A glutamate juts from a helix of our target, and one antibody loop gathers around it with both backbone and side chains. The target is a DUF1127 domain-containing protein from Paracoccaceae, and the binder is an antibody Fv.

Here is the target: MHAAALSGPARSRTTTAANNTNHGLLLRVRAYFAGRRVERRTLEELGMTTNRELADLGLSRYDVPRIAALAGRQAAEKFLSA

And here is the starting design: VH: QVQLQESGPGLVKPSETLSLTCTVSGFSISSGTWHWVRQAPGKGLEWLGVILKRGTPLYNTPFTSRLTISVDTSKNQFSLKLSSVTAADTAVYYCARNDDNVLDHWGQGTLVTVSS VL: EIVLTQSPDFQSVTPKEKVTITCRASQSIGTNLHWYQQKPDQSPKLLIKHASTLESGIPSRFSGSGSGTDFTLTINSLEAEDAATYYCQQRTLMQWTFGQGTKLEIK

Predicted starting complex, target first:
């Protein structure tokens, strides 16, 4: 018999959990925008970077959106782990 | 004539932040891209990240949560901060310049020991 | 992720002999492979870029070859000063990786 506390401690402690959930939700929203800010800044810098300079970094122009998106995701992760 | 010199504390306590600075001479820091690489004792080289000409950092994935690389153009310096260090972060830390997809100039390296 | 595997890990060699070190990439990297020399207690020094282009100031006894996944560093007439650890390195996208190193000692 799996006496899992599926509905017990994890879900029925709503008063404390609700306050933590609202705080955690706000934190996740701030992390999202922090990540978007970093993604935008990375796009801006690499957009001002010539194709030759990108090649010196081991990148092509076609890599830039993916690299910027990765930087944004990493920044959001970093924000949440602080 | 490009020269790089690492500086910072050689001993850092566990859970604290490792902080290093690389001073660049003979070349304007805003005209290049600059890397941090480390080497644990008896081990090989491990790339940490790069800072681009306009101050944007790009990090090696395992380090993204703990690593911050920044530049101070007025001092012609770039810096590394690695938070929440453990004994596994004990290494010689190198700064280096990127040119033509290679690291053509390296600092002398500085040993940082993580110990109580 | 691209893994670079060097062979051998260690080699004891006699001066004047030819030495060959290999580096194998886990997937094709074209000619984007570079070689560094690191002597004890020193920083790495660039030897060869783009698989085969000798860096300025490096003795001509050093040469590199290969493309795709298999690369070779050759020292045609070993000198005592060549005792060092040699690393291959590749960079594709954001994947800067180094091989594990090959240590050469002089007998």
């Amino acid at each position: 018999m799996h006496a899992a506390a599926l509905s017990g401690p994890a879900r029925s402690r709503t008063t404390t959990a609700a306050n933590n959930t609202n705080h955690g939700l706000l934190l996740r929203v701030r992390a999202y925008f922090a990540g978007r800010r970093v993604e935008r800044r990375t796009l801006e810098e690499l957009g001002m970077t010539t194709n030759r300079e990108l090649a010196d970094l081991g990148l092509s122009r076609y890599d830039v959106p993916r690299i910027a998106a990765l930087a944004g995701r990493q920044a959001a992760e970093k924000f949440l782990s602080a | 004539q490009v020269q790089l010199q690492e500086s910072g504390p050689g001993l850092v306590k566990p859970s604290e932040t490792l902080s290093l600075t690389c001073t660049v001479s003979g070349f304007s820091i805003s005209s290049g891209t600059w890397h941090w690489v480390r080497q644990a004792p008896g081990k090989g080289l491990e790339w940490l990240g790069v800072i681009l000409k306009r101050g944007t950092p790009l990090y090696n994935t395992p380090f993204t949560s703990r690593l911050t690389i920044s530049v101070d153009t007025s001092k012609n310096q770039f810096s590394l901060k690695l938070s929440s260090v453990t004994a596994a972060d004990t290494a010689v830390y190198y700064c280096a310049r990127n040119d033509d997809n290679v690291l053509d100039h390296w600092g002398q390296g500085t040993l940082v020991t993580v110990s109580s | 992720e691209i893994v670079l595997t060097q062979s051998p890990d260690f080699q004891s060699v006699t001066p004047k002999e030819k030495v060959t070190i290999t580096c194998r990439a886990s997937q094709s990297i074209g000619t984007n492979l570079h070689w560094y020399q690191q002597k004890p207690d020193q920083s790495p020094k660039l030897l060869i870029k783009h698989a085969s282009t000798l860096e300025s100031g490096i003795p001509s006894r050093f040469s590199g070859s290969g493309s795709g996944t298999d690369f070779t560093l050759t020292i045609n007439s070993l000198e005592a000063e060549d005792a060092a650890t040699y690393y291959c390195q590749q960079r594709t996208l954001m994947q800067w990786t180094f091989g594990q190193g090959t240590k050469l000692e002089i007998k």

Every structure and binding outcome we discuss comes from a prediction, with nothing measured. Numbering runs sequentially along each chain, without an antibody scheme.

That glutamate is target Glu45, and the loop is heavy-chain CDR-H2. Nearby, CDR-H3 and light-chain CDR-L3 meet target Asp56 and Leu57, while the heavy-chain framework reaches target Gln74 and Lys78. We compare each mutant with its parent, meaning the best design so far.

## Heavy-chain L52N

We begin with L52N in CDR-H2, which is predicted to bind far worse. The parent's leucine rests against target Glu45, Leu46 and Leu57. With asparagine, the complex cannot be modelled reliably, so we have no new contacts to inspect. A small polar amide is probably a poor match for this greasy patch, and we keep leucine.

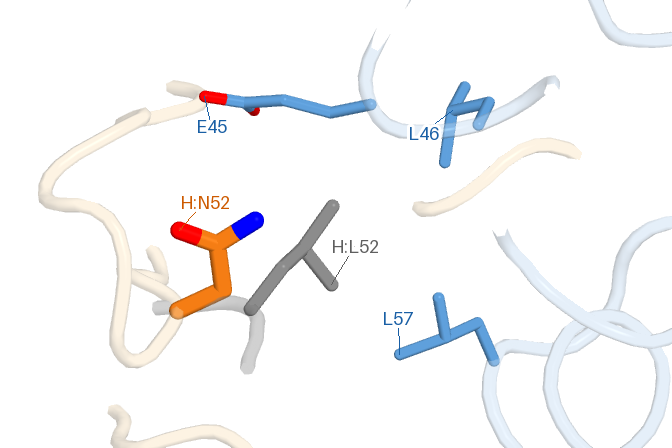
Heavy-chain L52N, with the old side chain in gray, the new one in orange, and target Glu45, Leu46 and Leu57 in blue. Throughout, dashed lines are the polar contacts of just the one model drawn; the description keeps to bonds found in a majority of the models.

## Heavy-chain R54Q

Two residues along, R54Q is predicted to be neutral. Arginine lies against target Glu45 and Met48, and its backbone hydrogen-bonds to the glutamate. Glutamine keeps the Glu45 interactions but lets go of Met48, while contacts elsewhere are both gained and lost. So neither the positive charge nor the methionine contact seems essential here. The parent stays.

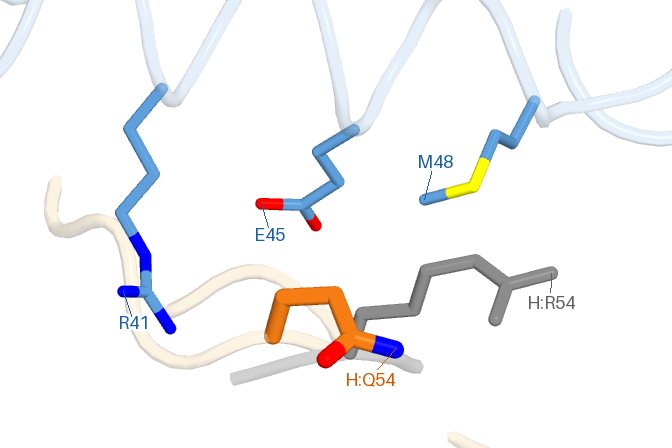
Heavy-chain R54Q beside target Arg41, Glu45 and Met48.

## Heavy-chain L52G

L52G is predicted to weaken binding greatly. Glycine removes the whole side chain that touches target Glu45, Leu46 and Leu57, and again no trustworthy arrangement emerges. Since glycine adds no polar side chain, the problem it shares with asparagine is probably the loss of hydrophobic bulk. Leucine remains.

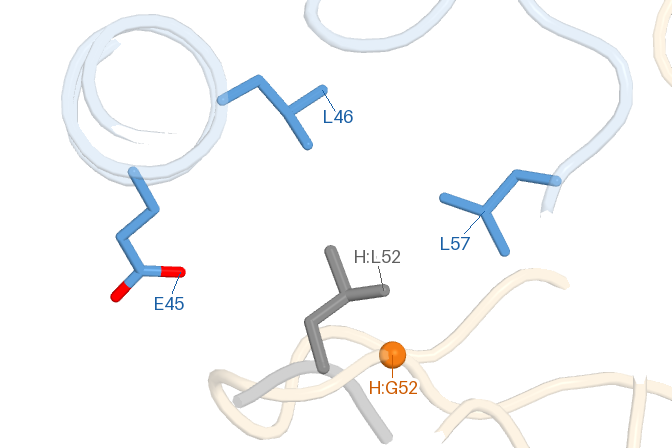
Heavy-chain L52G with target Glu45, Leu46 and Leu57.

## Heavy-chain L58R

The L58R mutant, also in CDR-H2, is predicted to bind more weakly. It exchanges leucine's packing against target Ile67 for a hydrogen bond to target Gln74, and contacts around target Asp56 rearrange. An exposed hydrogen bond competes with water, so it may not repay the lost nonpolar contact. We set this mutation aside.

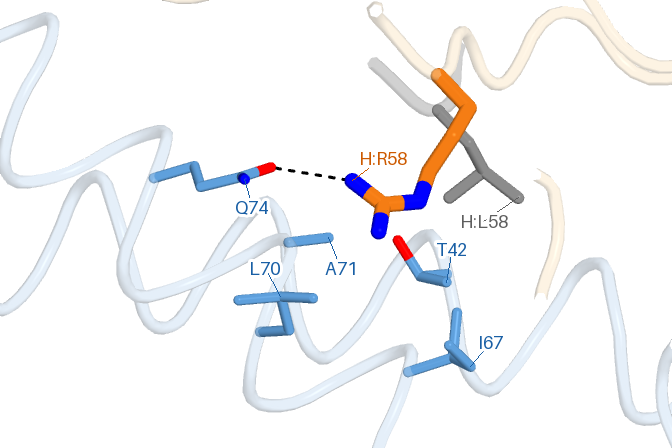
Heavy-chain L58R among target Thr42, Ile67, Leu70, Ala71 and Gln74.

## Heavy-chain R54N

R54N is predicted to destabilize the complex. Asparagine still touches target Glu45, but loses the backbone hydrogen bond to it and the contact with target Met48. Its neighbours, heavy-chain Leu52 and Lys53, lose contacts with the glutamate too. Glutamine carries the same amide on a longer arm and is tolerated, which suggests that reach matters. We retain arginine.

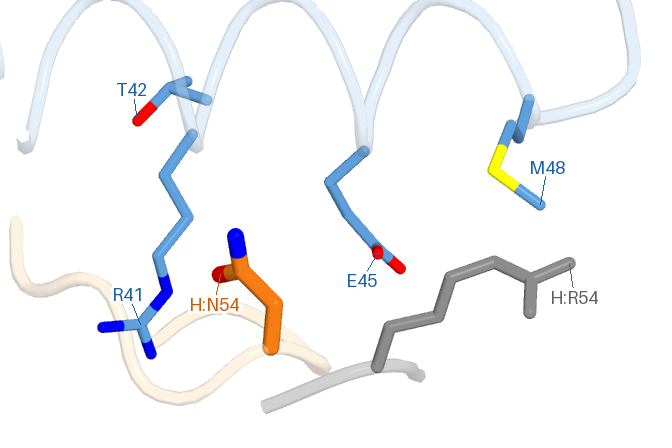
Heavy-chain R54N near target Arg41, Thr42, Glu45 and Met48.

## Heavy-chain G55Y

With G55Y, predicted binding is essentially unchanged. This CDR-H2 glycine only grazes target Arg41 and Glu45, and tyrosine, for all its size, merely brushes Glu45. Meanwhile, heavy-chain Leu58 shifts from target Ile67 to Leu70 and Ala71. The ring apparently finds room but little to hold, so we stay with glycine.

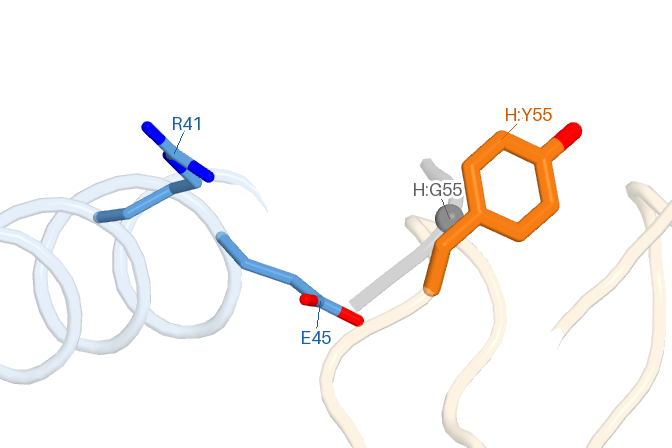
Heavy-chain G55Y alongside target Arg41 and Glu45.

## Heavy-chain T56S

Next comes T56S in CDR-H2, which is predicted to bind more tightly. Serine preserves threonine's backbone and side-chain hydrogen bonds to target Glu45, while giving up the packing against target Thr42. Elsewhere, heavy-chain Leu58 gains target Leu70 and Ala71, and the backbone of heavy-chain Thr64 bonds to target Lys78. Dropping the methyl while keeping the hydroxyl may let the loop settle more comfortably. This mutant becomes the parent.

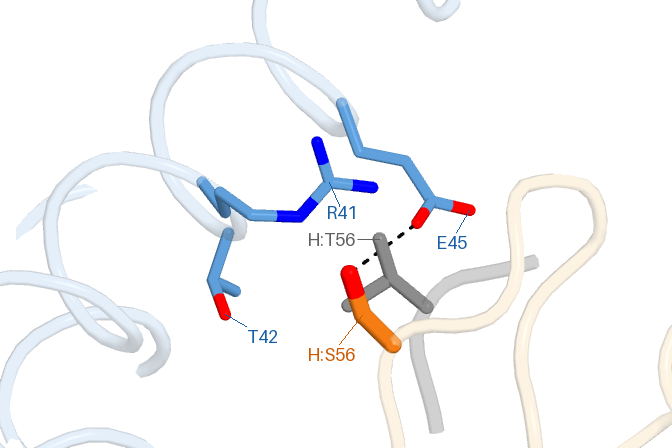
Heavy-chain T56S with target Arg41, Thr42 and Glu45.

## Heavy-chain S56Q

At the same position, S56Q is predicted to be strongly deleterious. Glutamine reaches target Thr42, but serine's backbone and side-chain hydrogen bonds to target Glu45 disappear. Notice that being polar is not enough: the longer side chain probably puts its amide in the wrong place and crowds the loop. Serine stays.

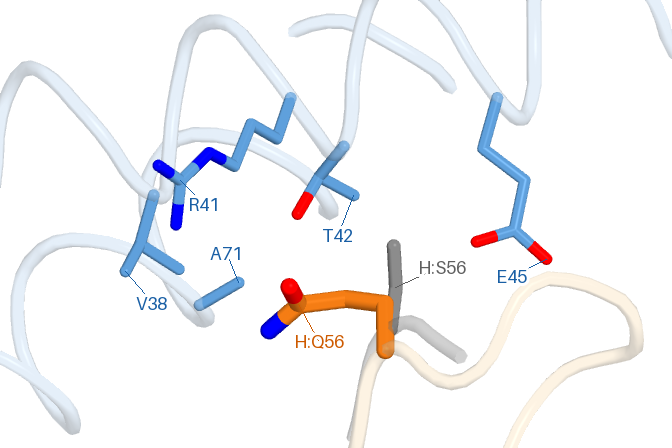
Heavy-chain S56Q among target Val38, Arg41, Thr42, Glu45 and Ala71.

## Heavy-chain Y59R

Y59R, farther along CDR-H2, is predicted to bind worse. The backbone hydrogen bond to target Gln74 survives, but tyrosine's packing against target Gln74 and Lys78 is lost, and the framework's bonds to that lysine rearrange. A ring offers long side chains a flat surface to lie on, whereas arginine may be unwelcome beside another positive charge. We keep tyrosine.

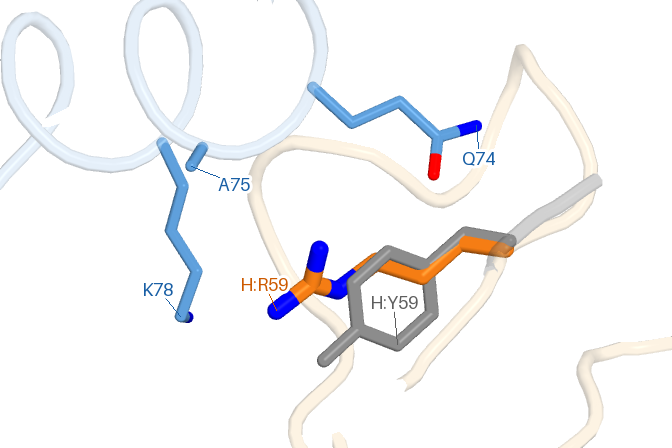
Heavy-chain Y59R beside target Gln74, Ala75 and Lys78.

## Heavy-chain L52W

The L52W mutant is predicted to bind about as well as its parent. Leucine here touches target Glu45 and Leu57; tryptophan keeps those and adds Leu46 and Ile67. However, light-chain Met94 loses its own contact with target Ile67, perhaps offsetting the gain. The position seems to need hydrophobic bulk without rewarding extra, and we continue with leucine.

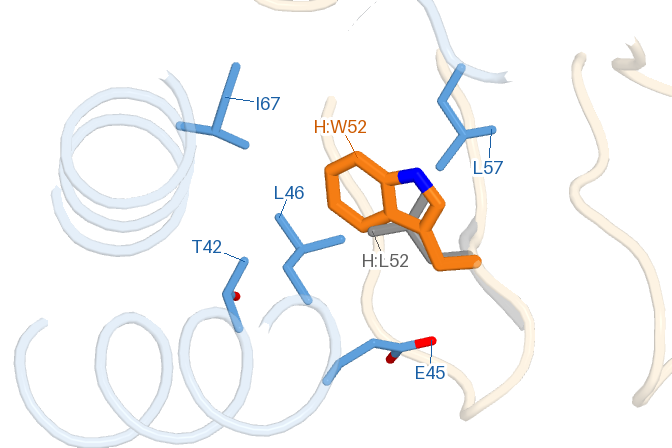
Heavy-chain L52W with target Thr42, Glu45, Leu46, Leu57 and Ile67.

## Heavy-chain S56A

S56A is predicted to weaken binding. This is a clean comparison, because alanine keeps the backbone hydrogen bond to target Glu45 and loses only the one from serine's hydroxyl. Small size alone therefore seems insufficient, and we infer that the hydroxyl contributes by bonding to the carboxylate. The parent keeps its serine.

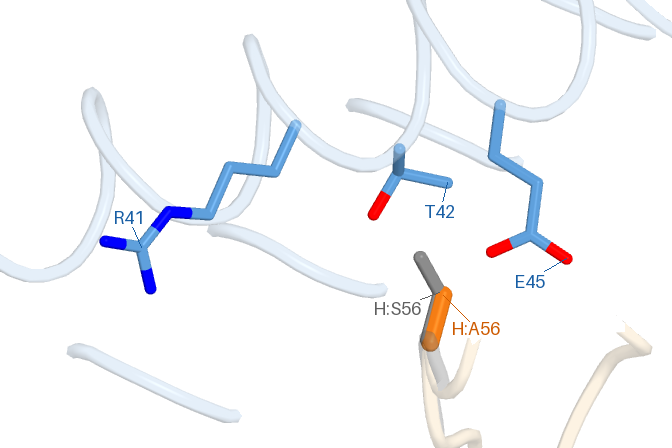
Heavy-chain S56A near target Arg41, Thr42 and Glu45.

## Heavy-chain P57T

Next door, P57T is predicted to strengthen binding. Proline makes only glancing contact with target Ala71, and threonine just skims Ala71 and Gln74, so the contacts do not explain the result. Releasing proline's constraint on the CDR-H2 backbone is one possibility. We carry P57T forward together with T56S.

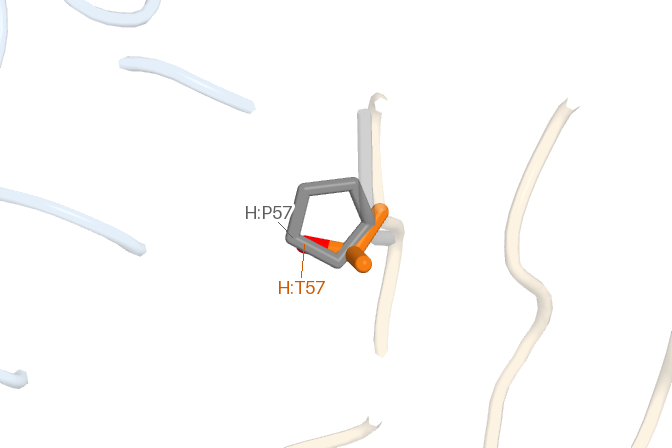
Heavy-chain P57T, with no target residue near enough to be drawn.

## Heavy-chain N98L

Over in CDR-H3, N98L is predicted to stabilize the complex. Asparagine hydrogen-bonds to the backbone of target Asp56, whereas leucine nestles against Asp56 and Leu57. Heavy-chain Asn101 and light-chain Arg91 gain hydrogen bonds to that aspartate, and heavy-chain Asp99 no longer holds its negative charge close to it, though heavy-chain Thr33 loses touch with target Leu57. The benefit could come from the new packing, the rearranged neighbours, or both. N98L joins the parent.

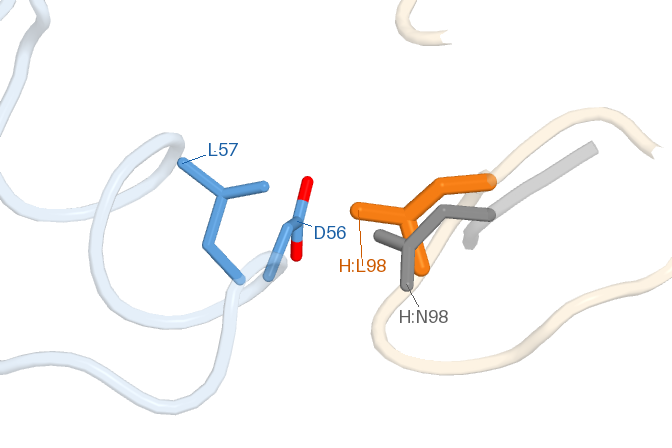
Heavy-chain N98L beside target Asp56 and Leu57.

## Heavy-chain L58H

Back in CDR-H2, L58H is predicted to be deleterious. Leucine now sits against target Ile67, Leu70 and Ala71, while histidine makes only faint contacts in the area. Farther away, heavy-chain Leu98 loses its packing against target Asp56 and Leu57. As with arginine, a more polar residue appears ill suited to this nonpolar helix face. Leucine is retained.

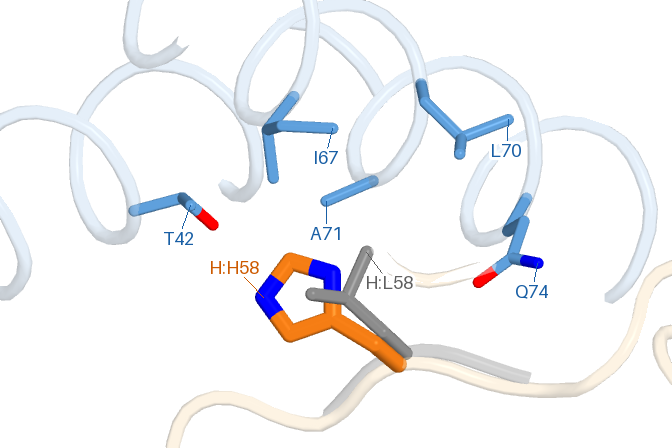
Heavy-chain L58H among target Thr42, Ile67, Leu70, Ala71 and Gln74.

## Heavy-chain R54N in the current parent

In this background, R54N is predicted to bind much more weakly. Asparagine keeps the contacts with target Glu45 and adds hydrogen bonds to target Arg41, but leaves Met48. Look at the neighbours, though: heavy-chain Ser56 loses its bonds to target Glu45 and turns to Thr42, and heavy-chain Leu52 comes off target Leu57. The short side chain may gain its new bonds by pulling the loop out of position. Arginine stays.

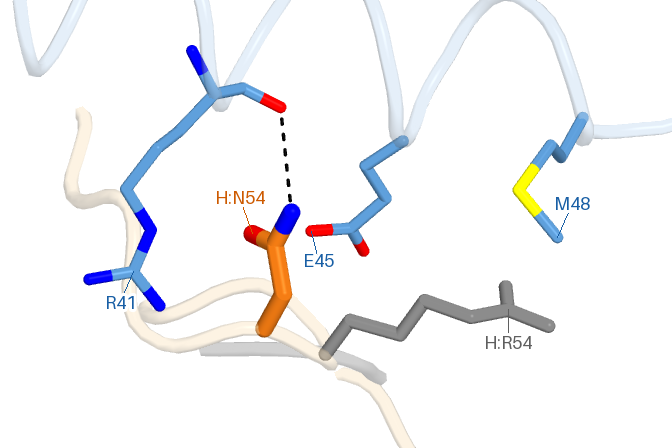
Heavy-chain R54N with target Arg41, Glu45 and Met48.

## Heavy-chain R54S

R54S is predicted to destabilize the complex severely. Serine touches target Arg41 and adds a side-chain hydrogen bond to Glu45, while the Met48 contact goes. Heavy-chain Leu52 loses its packing, and heavy-chain Lys53 loses its salt bridge to target Glu53. Again a short residue here seems to unsettle the loop, and we leave the parent as it is.

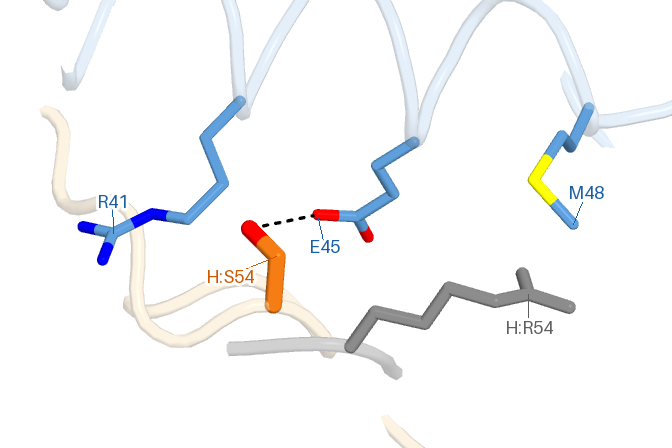
Heavy-chain R54S alongside target Arg41, Glu45 and Met48.

## Heavy-chain N101G

For N101G in CDR-H3, the predicted effect is neutral. Asparagine lies against target Asp56 and bonds to it through backbone and side chain, yet glycine hardly reaches it. Light-chain Arg91 gains a contact with target Gly58, which may compensate, or the lost bonds may be worth little in competition with water. We do not adopt the mutation.

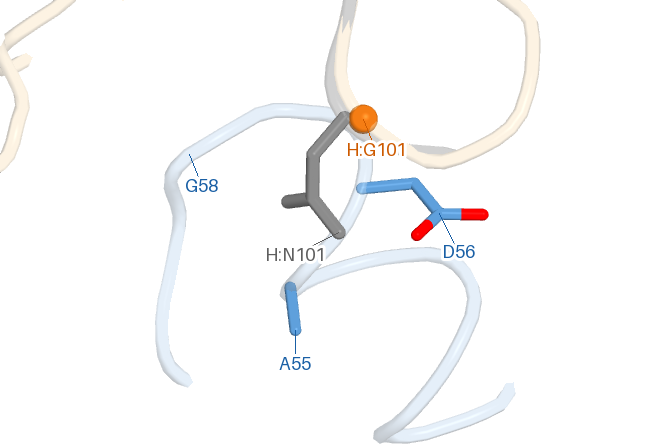
Heavy-chain N101G near target Ala55, Asp56 and Gly58.

## Light-chain W96I

W96I in CDR-L3 is predicted to leave binding about the same. Tryptophan leans on target Leu57, while isoleucine has no lasting contact with the target. Heavy-chain Leu98 also loses Leu57, but heavy-chain Asn101 gains bonds to the backbone of target Ala55 and Asp56. The contacts do not clearly explain why the losses cost so little. Tryptophan remains.

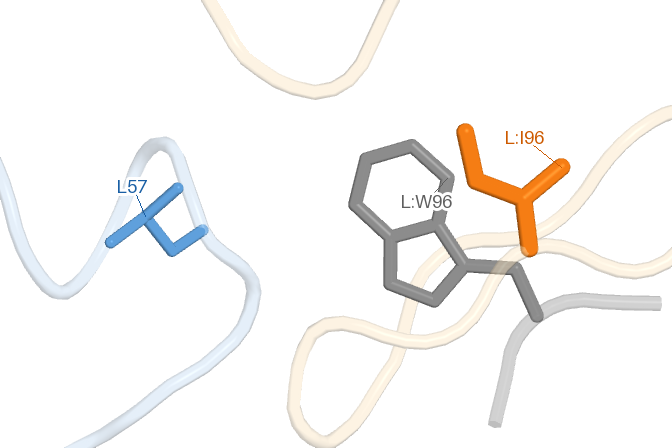
Light-chain W96I beside target Leu57.

## The resulting design

Our best design carries heavy-chain T56S/P57T/N98L and an unchanged light chain. It is predicted to bind far better than the start, and its interface is modelled with confidence.

Here is its sequence: VH: QVQLQESGPGLVKPSETLSLTCTVSGFSISSGTWHWVRQAPGKGLEWLGVILKRGSTLYNTPFTSRLTISVDTSKNQFSLKLSSVTAADTAVYYCARLDDNVLDHWGQGTLVTVSS VL: EIVLTQSPDFQSVTPKEKVTITCRASQSIGTNLHWYQQKPDQSPKLLIKHASTLESGIPSRFSGSGSGTDFTLTINSLEAEDAATYYCQQRTLMQWTFGQGTKLEIK

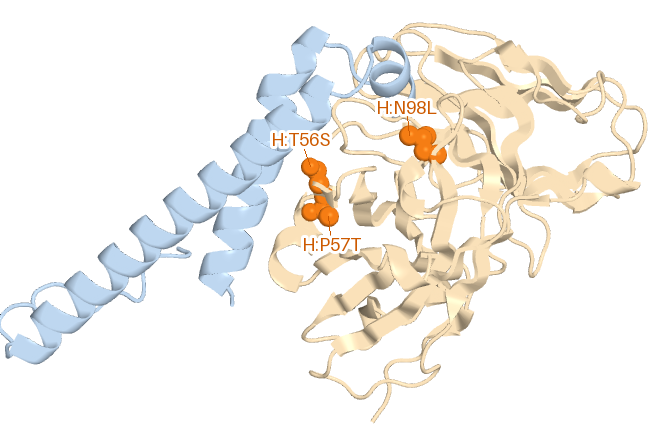
The whole final complex, with the target in pale blue, the binder in pale orange, and the side chains of heavy-chain T56S/P57T/N98L as orange spheres.

So what does this target want? Around target Glu45, the predictions favor a closely fitted CDR-H2. That means a substantial hydrophobic residue at heavy-chain 52, a long side chain such as arginine or glutamine at 54, and a small hydroxyl at 56, with serine ahead of threonine. At heavy-chain 57 they prefer threonine to proline, for reasons that remain unclear.

Beyond the glutamate, they favor packing: heavy-chain Leu58 against target Ile67, Leu70 and Ala71, heavy-chain Tyr59 against target Gln74 and Lys78, and heavy-chain Leu98 against target Asp56 and Leu57. Heavy-chain 55 and 101 and light-chain 96 each tolerate the one replacement tried.

On the heavy chain, the predictions argue against glycine or asparagine at 52, short side chains at 54, losing the hydroxyl at 56, polar or charged residues at 58, and arginine at 59. Above all, they favor keeping the loop's existing hold on target Glu45 and the nearby hydrophobic surface over adding a hydrogen bond that disturbs it.